# Design review: a minibinder for an Acidimicrobiia helix-turn-helix domain-containing protein

Target sequence: MRLLSVPEAAEHLSVSPRRVRQMLVDGTLEGHRVGRGWAIEDLAIRAAAARRRPAHRPWTARSAWSVLAMADGMEPRCNSYERSRAARRLAVGLPNLLDRLGSRAQRLTFYAHPATRDRIAVQPGVVRTAASASPEHGLGIVGSGPLDAYLKRGDLQAIRDAFVLEERSERANIVLRVVDDHLWPFPDGAVAAPPAVVAVDLLESEDERSRRAGAELLQHL

Starting binder: SEAIRLLFRLFSLMDEYIRVAKARRRGRASAADEREAEREVVRLARELARRGALTERRLDGLRTIFGGTPEGRYIVEQVRRAARQ

The site on this helix-turn-helix domain-containing protein spans two stretches, Y111 to R119 and A158 to E166, each part helix and part loop. The 85-residue binder meets it with helices 1 and 3. Residues numbered above 100 belong to the target, and all substitutions are in the binder.

All structures and outcomes here are computed, not measured. Each round modifies the baseline, meaning the best design so far.

## Round 1: F11L, D15E, E34A

F11 in helix 1 rests against the target's H113, T116 and V164, and D15 grazes H113 and A115. E34 in helix 2 has no steady contact. The predicted effect of F11L, D15E and E34A on binding is favorable, and all three enter the baseline.

L11 keeps H113 and V164 but releases T116, while E15 hydrogen-bonds to H113 and A34 stays off the target. Among other shifts, F8 trades H113 for A112, and S12 loses its hydrogen bond to H113. Glutamate's longer reach and leucine's smaller bulk may suit the space around the histidine, though neither is tested alone.

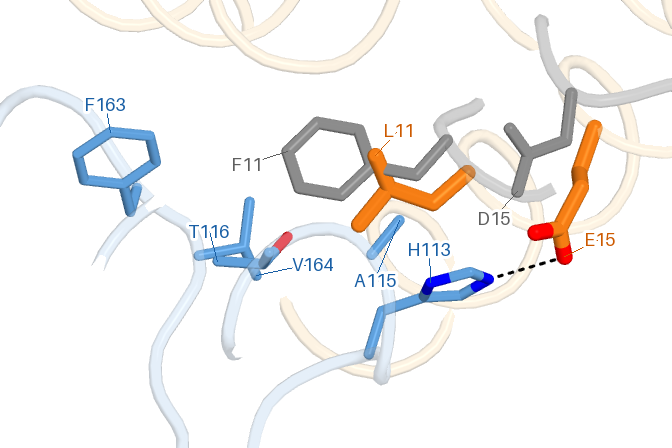
F11L and D15E near H113, A115, T116 and V164, with old side chains in gray, new ones in orange and target residues in blue. Only one of the repeated predictions is pictured each time, with dashes for its possible hydrogen bonds; the discussion ignores those that don't recur across predictions.

## Round 2: F8R, T64V

F8 in helix 1 lies against Y111, A112, V164 and E166. T64 in helix 3 touches F163 and R119, with a backbone hydrogen bond to the latter. The F8R and T64V variant is expected to bind far less tightly than the baseline, and is dropped.

It has no reliable placement on the target. Valine is close to threonine in size, so the likelier cause is exchanging a well-seated aromatic ring for a flexible, charged chain.

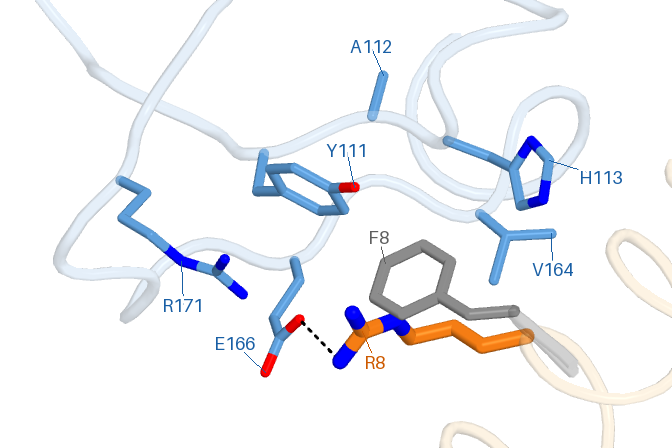
F8R with the target's Y111, A112, V164 and E166.

## Round 3: E15F, R57Y

E15 hydrogen-bonds to H113, and R57 in helix 3 leans on D161. Predicted binding after E15F and R57Y is sharply reduced, so the baseline stays.

No dependable complex emerges. Phenylalanine cannot make glutamate's hydrogen bond, and tyrosine removes a positive charge beside an aspartate. Either loss could be responsible.

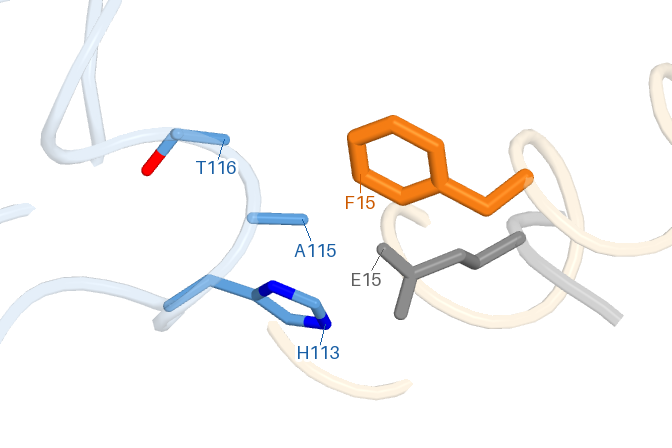
E15F with the target's H113, A115 and T116.

## Round 4: I65T, G68D

I65 in helix 3 touches A115, T116, R119 and F163, while G68 in the following loop has no steady contact. With I65T and G68D, the design is predicted to rank above the baseline as a binder, and both are kept.

The smaller T65 retains only A115, and D68 forms a salt bridge with R119. The charge pair may outweigh the lost packing, or threonine may simply suit this partly polar edge better.

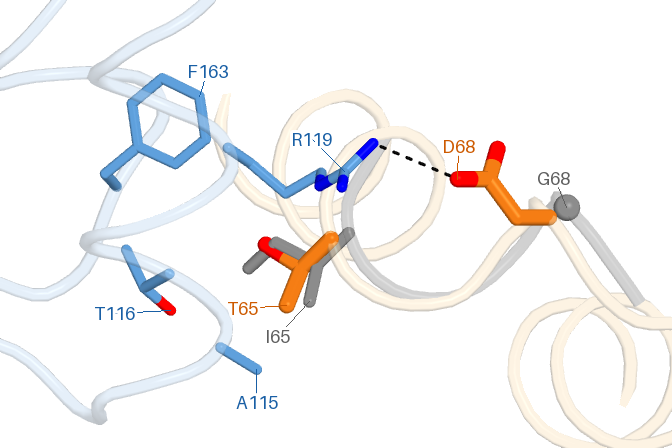
I65T and G68D with the target's A115, T116, R119 and F163.

## Round 5: A3I, T64I

A3 in helix 1 makes no steady contact, and T64 now touches only F163. Carrying A3I and T64I, the binder outperforms the baseline in modelled binding and replaces it.

I3 stays off the target, I64 lies against F163, and S12 regains its hydrogen bond to H113. Isoleucine plausibly gives the phenyl ring a better nonpolar partner, although an indirect contribution from I3 remains possible. In this baseline T65 also reaches R119, while E15 and D68 touch the target only lightly.

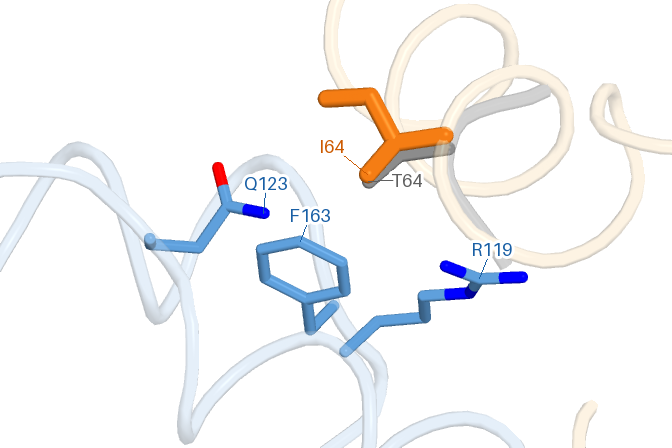
T64I with the target's R119, Q123 and F163.

## Round 6: E15H, R57Y

E15 brushes H113 and A115, and R57 rests on A158 and D161. In the E15H and R57Y variant, the computed association with the target is much weaker than in the baseline, and neither substitution is kept.

The binding position is uncertain. R57Y recurs from round 3, which casts suspicion on losing arginine beside D161, but both rounds also replace E15.

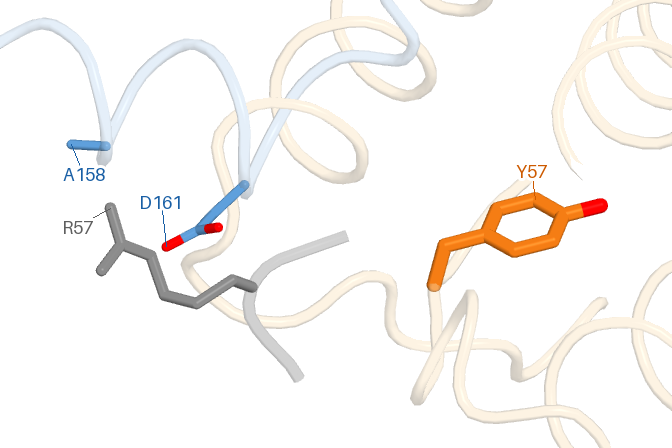
R57Y overlaid on the baseline pose, beside the target's A158 and D161.

## Round 7: F8R, R57V, T65D

F8 covers the patch around Y111 and V164, R57 meets A158 and D161, and T65 touches A115 and R119. For F8R, R57V and T65D together, the predicted effect on binding is strongly unfavorable, leaving the baseline in place.

No trustworthy pose results. Aspartate might in principle pair with R119, but the simultaneous loss of the ring at 8 and the long cation at 57 could mask any benefit.

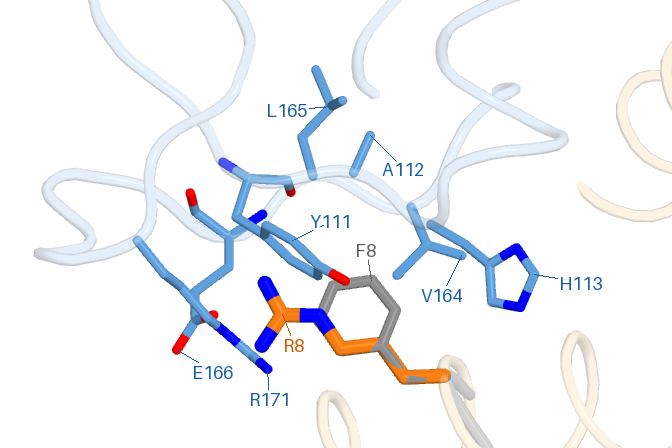
F8R overlaid on the baseline pose, near the target's Y111, A112, V164 and E166.

## Round 8: R58I, G61F

In helix 3, R58 skims R160, D161, A162 and V164, and G61 skims A162 and F163. The R58I and G61F variant is predicted to bind far less tightly than the baseline, and is set aside.

It finds no settled position. Glycine may let the helix approach the target closely, leaving no room for a phenyl ring. Losing R58's charge near D161 could also matter.

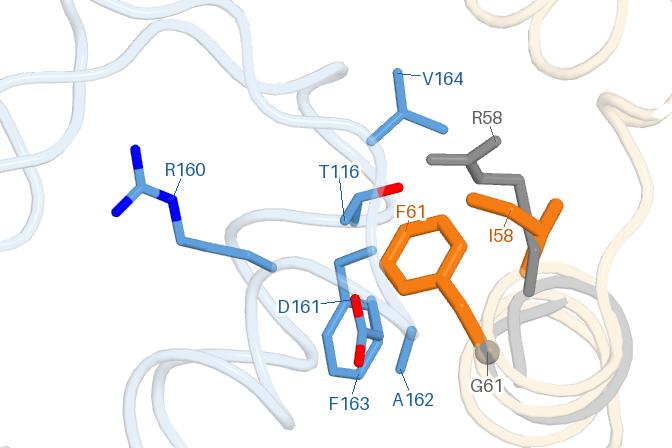
G61F and R58I overlaid on the baseline pose, near the target's R160 through V164.

## Round 9: L7Y, T55K

L7 in helix 1 sits against V164, and T55, in a loop, has slight contact with D161. Modelled binding after L7Y and T55K falls steeply, and the baseline holds.

The prediction cannot place this binder with confidence. Lysine looks compatible with nearby D161, so suspicion falls more on tyrosine, which may be too bulky or polar beside V164.

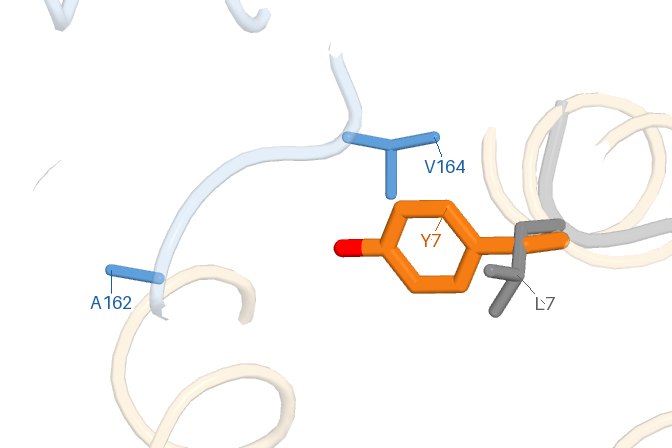
L7Y overlaid on the baseline pose, beside the target's A162 and V164.

## Round 10: F8Y, E15R, I64M

F8 contacts Y111, A112, V164 and E166, E15 grazes H113 and A115, and I64 meets F163. With F8Y, E15R and I64M, predicted binding ranks far below the baseline's, and none is adopted.

There is no reliable complex to inspect. The added hydroxyl at 8, the reversed charge at 15 and the more flexible chain at 64 are all possible causes.

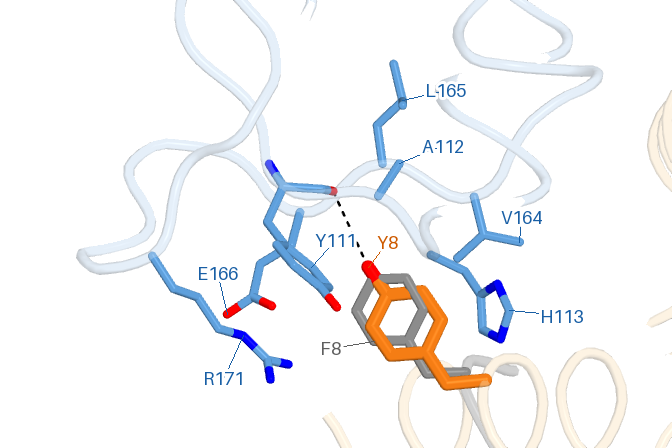
F8Y with the target's Y111, A112, V164 and E166.

## Round 11: F8Y, F66K, D68S

F8 holds the same patch, while F66 in helix 3 and D68 lightly touch A115 and R119, respectively. Carrying F8Y, F66K and D68S, the binder falls well short of the baseline in predicted binding and is discarded.

Its placement is again uncertain. F8Y is shared with round 10, suggesting that a hydroxyl at the ring's tip fits poorly. F66K could also disturb the binder's own packing.

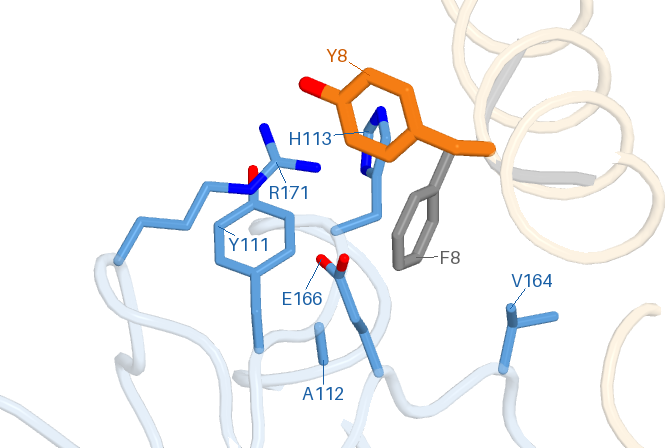
F8Y overlaid on the baseline pose, near the target's Y111, A112, V164 and E166.

## Round 12: I4R, R57V

I4 in helix 1 touches V164, and R57 lies along A158 and D161. In the I4R and R57V variant, the modelled interaction is far weaker than in the baseline, which stands.

No convincing pose appears. Arginine is probably a poor neighbor for V164, and valine offers D161 neither reach nor charge. Every replacement of R57 has accompanied a large drop, though always alongside other substitutions.

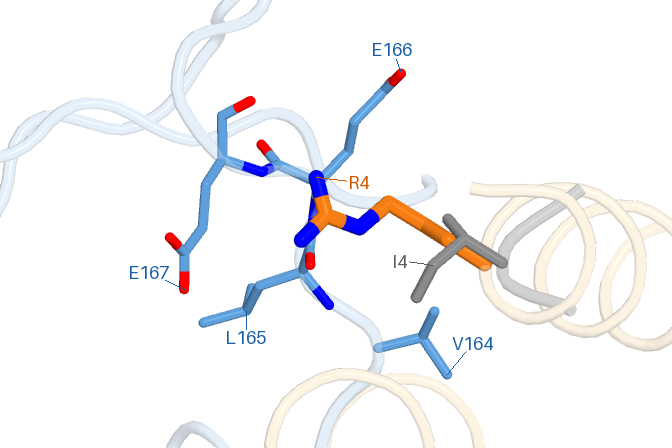
I4R overlaid on the baseline pose, near the target's V164 through E167.

## Round 13: L7I, F8W, D68P

L7 and F8 share V164, with F8 also on Y111, A112 and E166, and D68 brushes R119. The predicted effect of L7I, F8W and D68P on binding is about neutral, so the baseline is retained.

I7 keeps V164, and P68 still grazes R119. W8 trades A112 for H113, makes a backbone hydrogen bond to H113 and hydrogen-bonds to the backbone of V164. The binder's R5 gains a salt bridge with E166 but approaches the like-charged R168, and L11 shifts from V164 to T116.

These gains and losses may cancel. Position 8 apparently accepts a larger aromatic, so size alone would not explain the tyrosine results. The charge at 68 looks dispensable here.

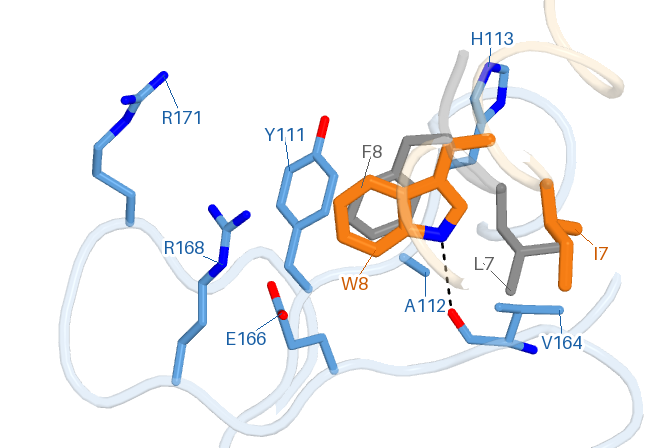
F8W and L7I with the target's Y111, A112, H113, V164 and E166.

## Round 14: L11Q, R58V

L11 lies against H113 and V164, and R58 makes glancing contact around D161. The L11Q and R58V variant is expected to bind much less tightly than the baseline, and is not kept.

It lacks a credible docked position. Glutamine brings a polar amide to a spot where leucine and phenylalanine both pack, which may be costly. As in round 8, losing R58 could contribute.

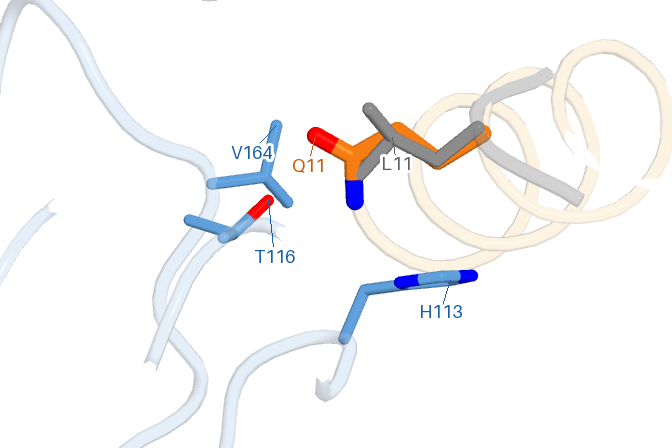
L11Q with the target's H113, T116 and V164.

## Round 15: L11N, E15Q, I64Q

L11 touches H113 and V164, E15 skims H113 and A115, and I64 rests on F163. Computed binding after L11N, E15Q and I64Q is greatly reduced, and the baseline is unchanged.

The complex is poorly defined. Amides replace the nonpolar partners of both V164 and F163, a likelier explanation than the modest change at 15.

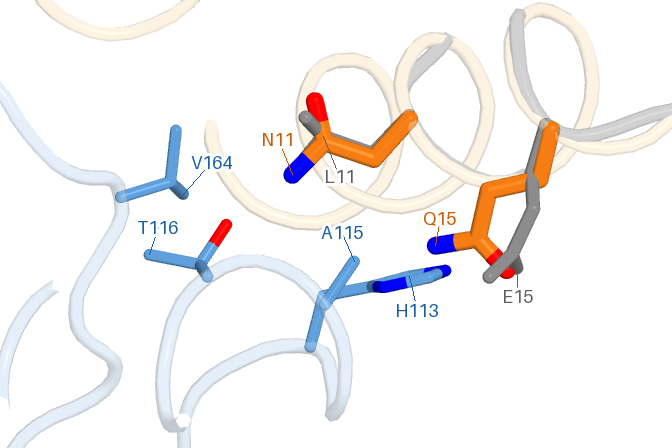
L11N and E15Q overlaid on the baseline pose, near the target's H113, A115, T116 and V164.

## The best design and what the target favors

The round 5 design is the best overall: SEIIRLLFRLLSLMEEYIRVAKARRRGRASAADAREAEREVVRLARELARRGALTERRLDGLRITFGDTPEGRYIVEQVRRAARQ

It carries A3I, F11L, D15E, E34A, T64I, I65T and G68D. Its interface is confidently modelled, and its predicted binding is far better than that of the starting binder.

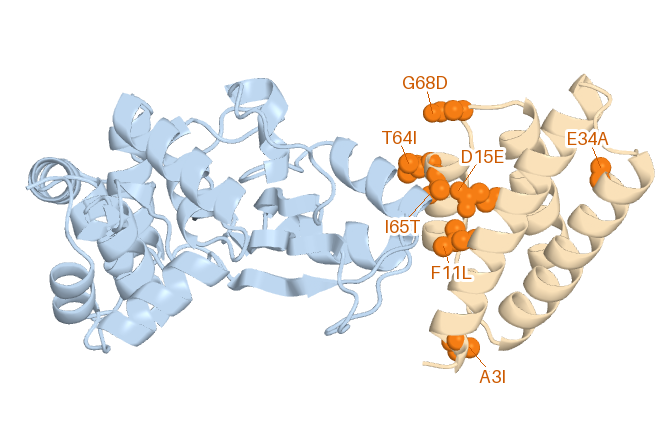
The whole final complex, with the target in pale blue, the binder in pale orange and side chains that differ from the start as orange spheres.

Because every round combines substitutions, preferences at single positions are inferences. The predictions favor a nonpolar cluster around the target's V164: isoleucine at binder position 4, leucine or isoleucine at 7, phenylalanine or tryptophan at 8, and leucine at 11. The ring at 8 also covers Y111 and E166. Beside H113, they favor serine at 12 for a hydrogen bond, with glutamate nearby at 15.

On helix 3, the predictions favor arginine at 57 beside D161, isoleucine at 64 against F163, and threonine at 65 against A115 and R119. R58 and the small G61 appear worth keeping despite their light contacts, while 68 accepts aspartate or proline. They disfavor arginine at 4 or 8, tyrosine at 7 or 8, amides at 11 or 64, bulk at 61, and loss of the positive charges near D161.